# Substitutions in a minibinder against a Nudix hydrolase domain

The target is a Nudix hydrolase domain-containing protein from Planctomycetota.

Target sequence: MNELSHRIKVFVFRMREARPDYLLLRGAQGLESFWGPVHGPVGFGEQLESAIQREVKDDVGIARPLDVIDLRMPARWVVGDEEIIEWAYGFRALDAGEQLELDGRWSAFRWAGFSEAYPALELENDRAAIARLHSLLGAA

Starting binder sequence: SNNKFGGEYLDPEETGLHLYVLALGKILADVVEWKKKGYSKEEILKEAEKALKELKEKYKEDVPEESFKKYKKEFRKKVKEELQ

A model of the two together, with the target as the first chain:
Amino acid sequence: MNELSHRIKVFVFRMREARPDYLLLRGAQGLESFWGPVHGPVGFGEQLESAIQREVKDDVGIARPLDVIDLRMPARWVVGDEEIIEWAYGFRALDAGEQLELDGRWSAFRWAGFSEAYPALELENDRAAIARLHSLLGAA
Amino acid sequence: SNNKFGGEYLDPEETGLHLYVLALGKILADVVEWKKKGYSKEEILKEAEKALKELKEKYKEDVPEESFKKYKKEFRKKVKEELQ
């Protein structure tokens, strides 16, 4: 019997000169450090919107989004006896300068435009998600 | 599409079902909180059933009726066990 859990992944972005600027985080774990979005677990009884705000605040110190965008790309992962449903979102942050309160589990961060962010992401699902977010932001 | 580097994407019915089940978990968490606040079993059951009806209306276009029946039954069992 598989244990089922939920996770979120959240592409934090800001708008600079009408162009999105994406936040990438790098893990503190040496051999497994990859550039990626904010991510974390959804607690029992926790709404997805609450998990998104909590995780972004905890990881990078940004408490309130200007907007939250459902990327409509939930995915199922099976790892051993565990099944994970991962929900993907965009999180529009106020552009408040270059500094972040980075949680200790992250070793580095950077803001990057799409042409830099897309190839920096190692996982295919992360690249697909940021591309969909970018399309949603640019289609207007 | 299941592959070695990514998960398999959910279709709309699977998406709606998982969202529905997540929301049922929220209602169950609310039941626990209402019990702590001292509401009666009858008051809690009434409010949980109201929330359950509202939730079905929200997801009715994506979730099959048979799935609603299954998860409502499981939810009601969990609420009853919590209120014992």

All structures and effects on binding below are computed estimates, presumably reasonable but never measured.

## 1. F5→Y/L10→A/E14→Y

In the starting binder, loop residue F5 grazes target W77, L123 and N125. Binder L10 lies against target P74, A75, R76 and I85 and forms a backbone hydrogen bond with P74. E14, in the binder's first helix, makes a salt bridge with target R76.

If these substitutions are made, binding is predicted to be far poorer. The variant cannot be placed reliably on the target, and the starting design remains the baseline. Losing the leucine's bulk or the glutamate's charge could be responsible, but the effects cannot be separated.

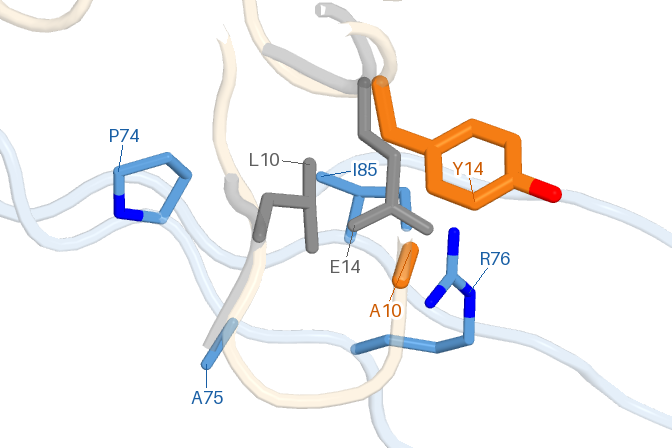
L10→A/E14→Y laid onto the earlier pose near target P74, A75, R76 and I85, with old side chains gray, new ones orange and target residues blue. Only one of the repeated predictions is pictured each time, with dashes for its possible hydrogen bonds; a bond that most other predictions lack is treated as absent in the text.

## 2. K4→P/F5→N/G25→N

Binder K4 has no stable contact, F5 grazes target W77, L123 and N125, and G25, in helix 1, only just reaches target F44 and G45.

With these substitutions, the modelled binder appears to bind more tightly, and the variant becomes the baseline. P4 brushes target W77, N5 rests on target L123, and N25 meets target F44. The added packing may help, as may a loop stiffened by proline, although no single substitution can take the credit.

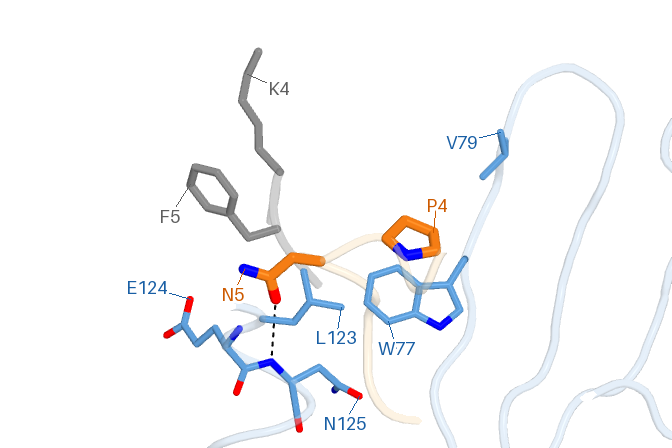
F5→N/K4→P with target W77, V79, L123, E124 and N125.

## 3. E14→A

Binder E14 pairs with target R76 in the starting design but has no persistent contact in the present baseline.

Once E14→A is made, the predicted interaction is severely undermined, and the variant is discarded. No dependable binding arrangement emerges. The baseline's contacts do not explain this, though the glutamate's charge may matter even without a fixed salt bridge.

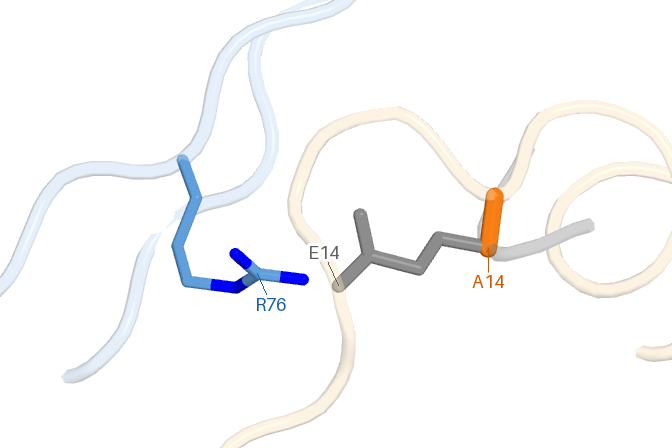
E14→A laid onto the earlier pose beside target R76.

## 4. N3→A

N3, in the binder's N-terminal loop, lightly touches target L123.

After N3→A, predicted affinity holds at about the same level. A3 lies against target W77, a contact that apparently adds little, and the baseline keeps N3.

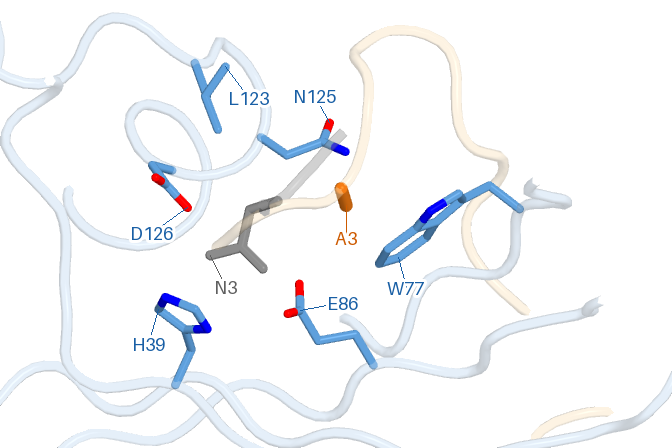
N3→A with target H39, W77, E86, L123, N125 and D126.

## 5. L10→M

Binder L10 sits against target P74, R76 and I85, with a backbone hydrogen bond to P74.

As for L10→M, this variant is predicted to bind far more loosely and is set aside. M10 keeps the same partners, but binder H18 loses its packing against target H6. The longer, unbranched methionine may fit differently enough to disturb the neighboring helix.

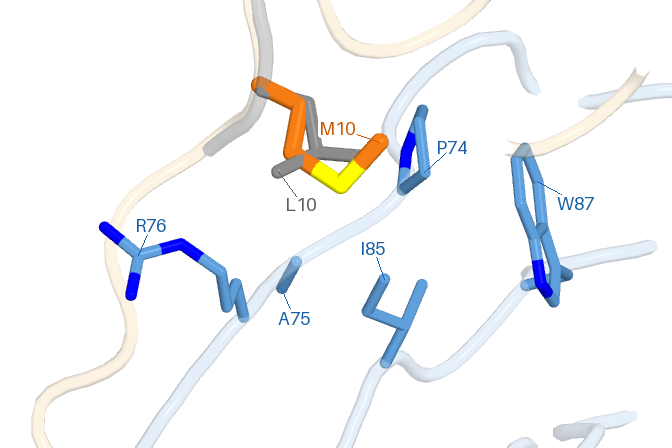
L10→M with target P74, A75, R76, I85 and W87.

## 6. E8→K

The backbone of binder loop residue E8 hydrogen-bonds to that of target R76.

If E8→K is made, binding is expected to be comparable, and the baseline stands. K8 retains the bond. A main-chain contact needs no particular side chain, which probably explains why reversing the charge is tolerated.

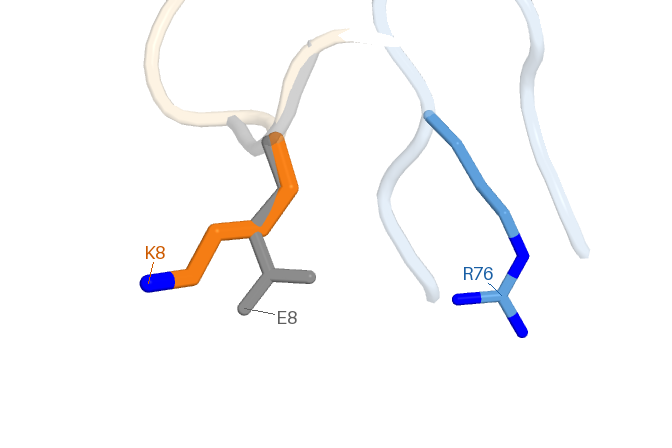
E8→K beside target R76.

## 7. L22→W

L22, in binder helix 1, nestles among target H6, L48 and W87.

With L22→W, the binder is predicted to bind much less tightly, so leucine stays. The variant has no well-defined position on the target. A space that suits leucine is probably too small for the rigid indole ring.

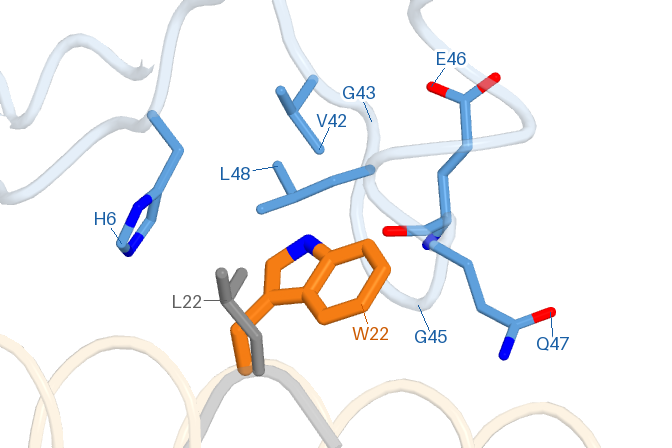
L22→W laid onto the earlier pose near target H6, V42, Q47 and L48.

## 8. K26→L

One helical turn farther along, binder K26 lies across target G45 and Q47.

Once K26→L is made, the computed interaction is weakened, and lysine is kept. L26 nevertheless touches both of those residues and adds target E46. Beside a glutamate and a glutamine, a positive, flexible side chain may be worth more than extra nonpolar contact.

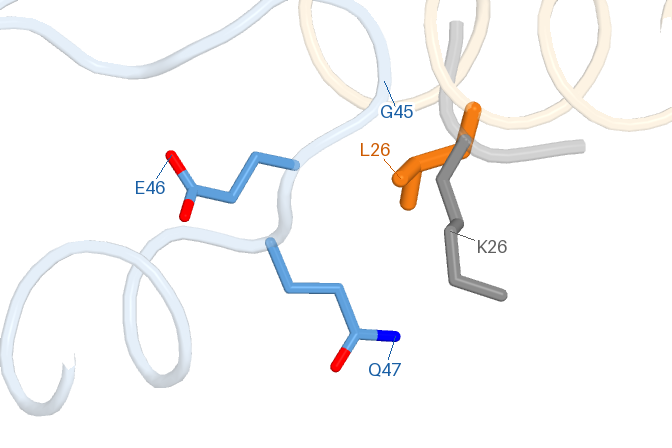
K26→L with target G45, E46 and Q47.

## 9. S1→Y

The binder's first residue, S1, hydrogen-bonds through its backbone to target H39.

Following S1→Y, predicted affinity is essentially unchanged, and the substitution is not adopted. Y1 rests against target R7 and W77 and hydrogen-bonds to target E86. At a presumably mobile chain end, exchanging one set of contacts for another may bring little net benefit.

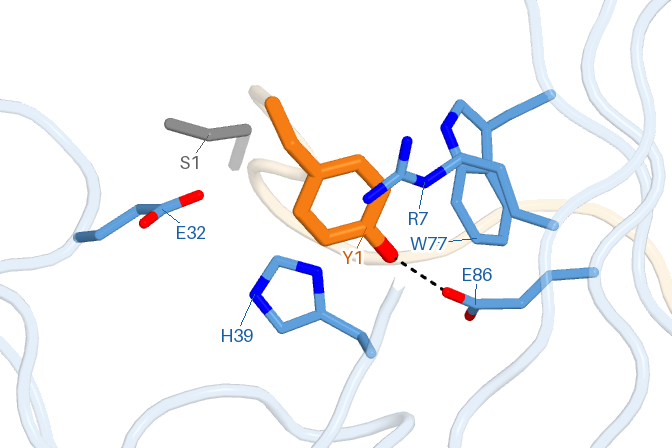
S1→Y with target R7, E32, H39, W77 and E86.

## 10. Y71→Q

Y71, in binder helix 3, makes no lasting contact with the target in this baseline.

In the case of Y71→Q, the variant is expected to bind much like the baseline, which is retained. Q71 also lacks a stable partner, consistent with a minor role in binding.

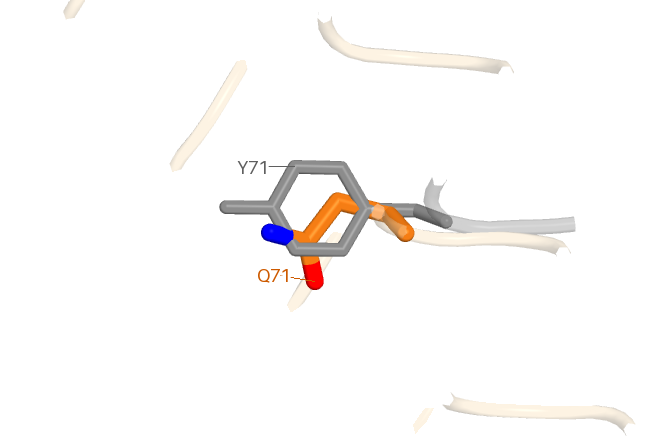
Y71→Q, with no target residue close enough to draw.

## 11. E8→A/L19→K/L22→V

Binder E8 bonds to the backbone of target R76. In helix 1, L19 leans on target W87, and L22 on target H6, L48 and W87.

If these substitutions are made, modelled binding is poorer, and none is carried forward. A8 keeps the backbone bond and K19 still meets target W87, but V22 retains only target H6, and binder K26 loses target Q47. Valine's shorter reach is a plausible cause, though the other two changes may contribute.

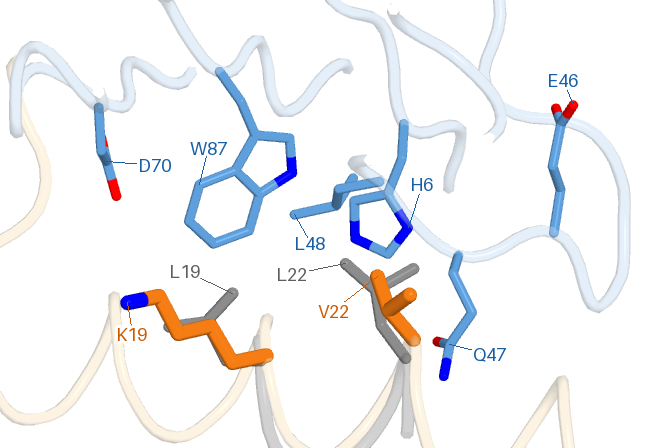
L22→V/L19→K with target H6, E46, Q47, L48, D70 and W87.

## 12. K50→E

K50, in binder helix 2, has no stable partner on the target.

With K50→E, the binder appears in the prediction to bind more tightly, and this variant becomes the baseline. E50 has no such partner either, so direct contact cannot explain the gain. The charge reversal might act on the binder's own fold or overall electrostatics.

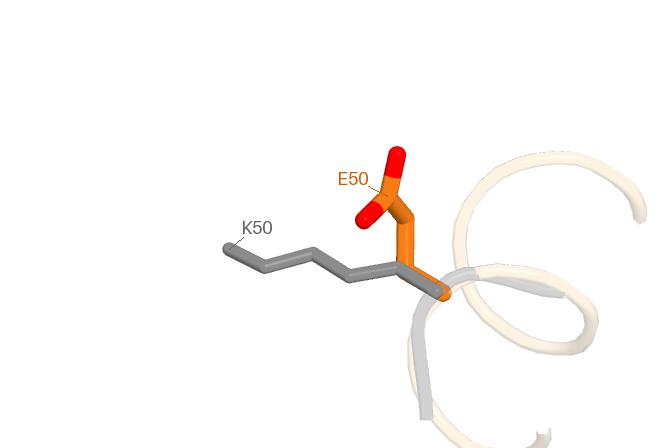
K50→E, with no target residue within drawing distance.

## 13. E14→L

In the new baseline, binder E14 forms a salt bridge with target R76.

Once E14→L is made, the predicted interaction is badly undermined, and glutamate stays. No convincing complex is obtained. Since both small alanine and larger leucine fare poorly here, the missing carboxylate is a likelier cause than side-chain size.

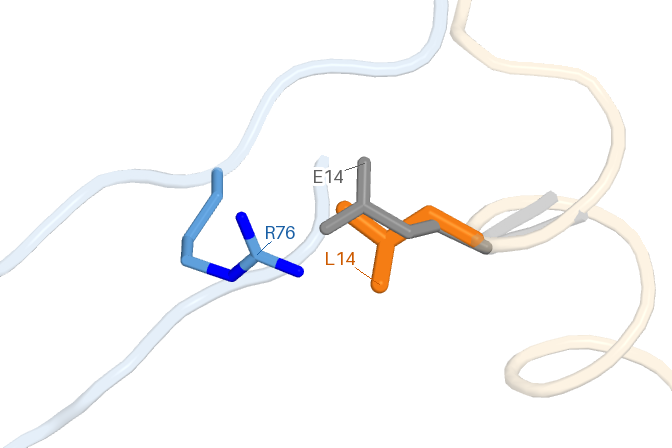
E14→L laid onto the earlier pose beside target R76.

## 14. Y9→P/N25→R/K26→E

Binder loop residue Y9 covers target M73 and A75 and hydrogen-bonds to target N125. Binder N25 contacts target F44, and K26 contacts target G45 and Q47.

As a result of these substitutions, predicted affinity decreases sharply, and the baseline stands. The variant's placement is uncertain. Proline could distort the loop between its backbone bonds to the target, arginine could crowd the interface, and the new glutamate could repel target E46. This variant does not distinguish among them.

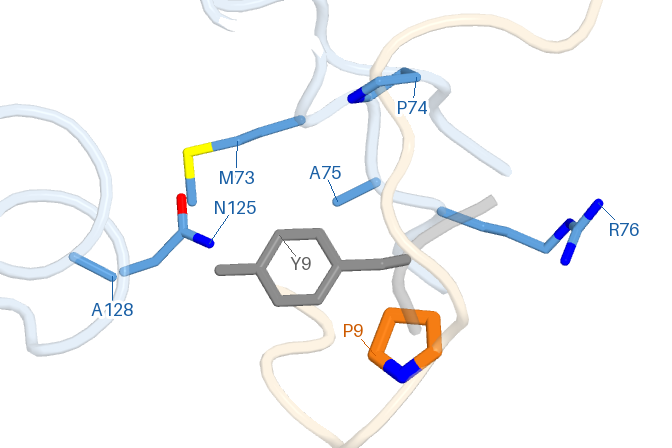
Y9→P laid onto the earlier pose near target M73, P74, A75, R76, N125 and A128.

## 15. P4→N/L19→Q/L22→M

Binder P4 now rests on target E124. Both leucines contact target W87, and L22 also meets target H6 and L48.

As for this combination, the binder is predicted to bind far more loosely, and the variant is dropped. It finds no reliable seat on the target. Disrupting the leucine pair is a reasonable explanation, but a more flexible loop may also play a part.

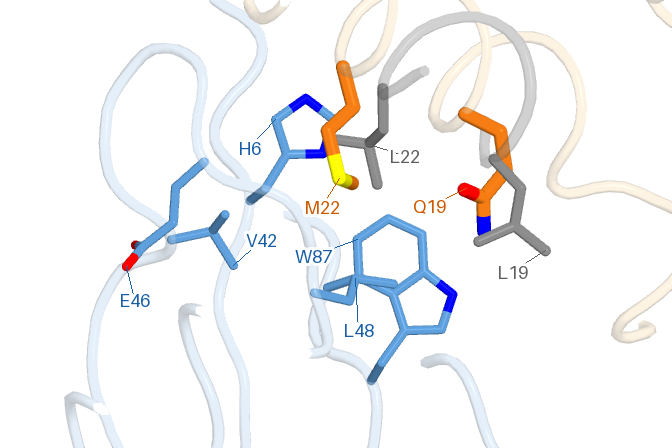
L22→M/L19→Q with target H6, V42, E46, L48 and W87.

## 16. L10→V/E14→I/K26→R

Binder L10 bonds to the backbone of target P74 and fits against P74, A75, R76 and I85. E14 pairs with target R76, while K26 lies over target G45 and Q47.

If these substitutions are made, binding is expected to be much poorer, and none is kept. No trustworthy bound structure results. The outcome agrees with the single substitutions at positions 10 and 14, and so says little about arginine at 26.

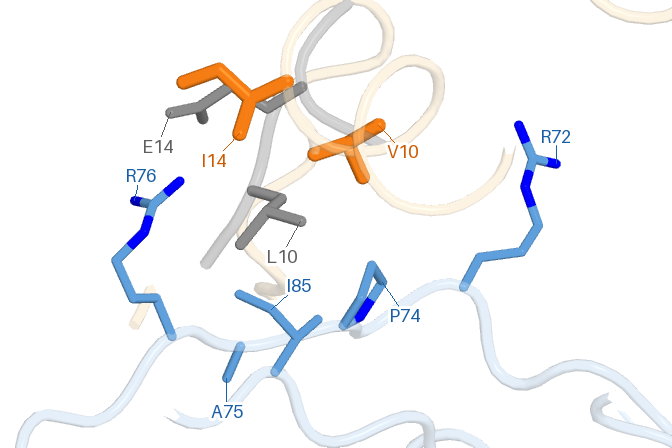
L10→V/E14→I laid onto the earlier pose near target R72, P74, A75, R76 and I85.

## 17. A29→L

A29, in binder helix 1, makes glancing contact with target G45.

With A29→L, the modelled binder appears to bind about as tightly, and the baseline is unchanged. L29 presses against target F44 and G45, and binder N3 gains target L123. However, binder L28 loses target F44 and E14 loses its salt bridge, so gains and losses may cancel.

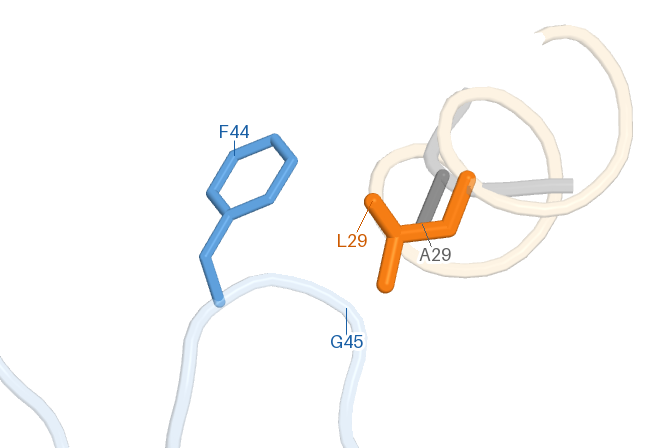
A29→L with target F44 and G45.

## 18. A29→G

This substitution removes the methyl group of binder A29, the residue that skims target G45.

Once A29→G is made, the predicted interaction is strengthened, and the variant becomes the baseline. G29 only brushes target F44 and G45, but binder N25 now packs against target G45 and hydrogen-bonds to the backbones of G43 and G45. Binder N5, T15 and K26 lose contact with target L123, P74 and G45, respectively. Although glycine usually costs helix stability, here it may let the asparagine settle closer to the target loop.

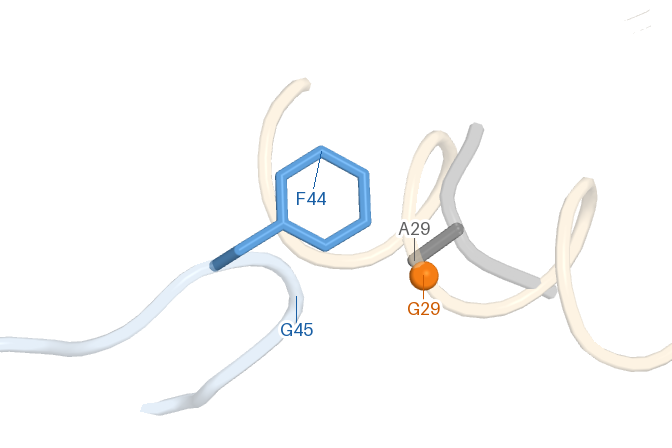
A29→G with target F44 and G45.

## 19. N3→A

In this baseline, binder N3 has only a faint contact with target N125.

After N3→A, computed affinity roughly holds, and asparagine is retained. A3 grazes target W77, L123 and N125. As in variant 4, this side chain seems to contribute little.

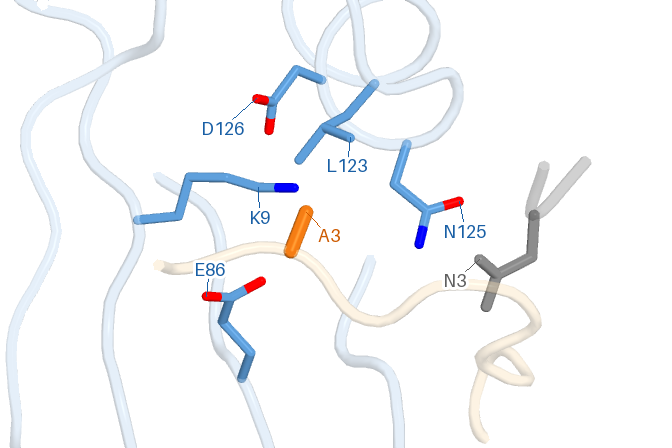
N3→A, with the old binder laid onto the new pose near target K9, E86, L123, N125 and D126.

## The resulting design and what the target favors

The best design carries K4→P/F5→N/G25→N/A29→G/K50→E. It is predicted to bind far better than the starting binder, and its interface is modelled with confidence.

Final sequence: SNNPNGGEYLDPEETGLHLYVLALNKILGDVVEWKKKGYSKEEILKEAEEALKELKEKYKEDVPEESFKKYKKEFRKKVKEELQ

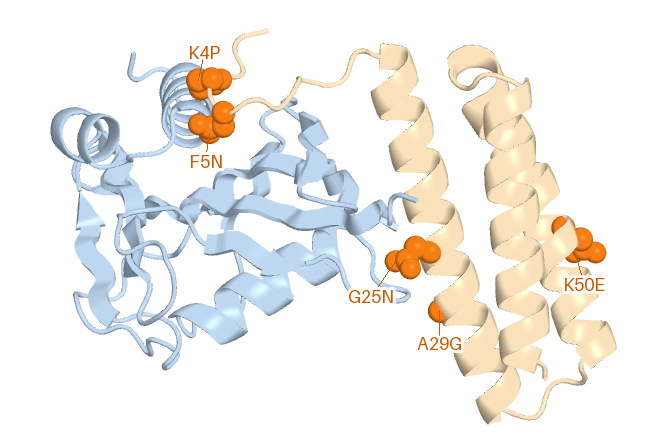
The whole final complex, with the target pale blue, the binder pale orange and side chains that differ from the start as orange spheres.

The predictions favor a binder loop that pairs with the target backbone, position 8 with target R76 and position 10 with target P74. Position 8 accepts either charge, whereas position 10 prefers leucine even to methionine. Between them, Y9 covers target M73 and A75. Position 14 favors glutamate, opposite target R76.

Along helix 1, binder T15, H18, L19 and L22 gather around target W87, with H18 also reaching target L4, H6 and I85. Leucine is the best-supported choice at 19 and 22, although 19 is changed only in combinations, and 15 and 18 are untested.

At the target loop from G43 to Q47, the favored arrangement has asparagine at 25, hydrogen-bonding to the backbones of target G43, G45 and E46, with lysine at 26 and glycine at 29. Binder L28 and V32 supply nonpolar contact with target F44. Away from the interface, glutamate is preferred to lysine at 50.

The predictions argue against nonpolar replacements for E14, a reshaped side chain at 10, a bulky ring at 22 and leucine at 26. They offer little reward for extra packing at positions 1 and 3, or for a larger side chain at 29.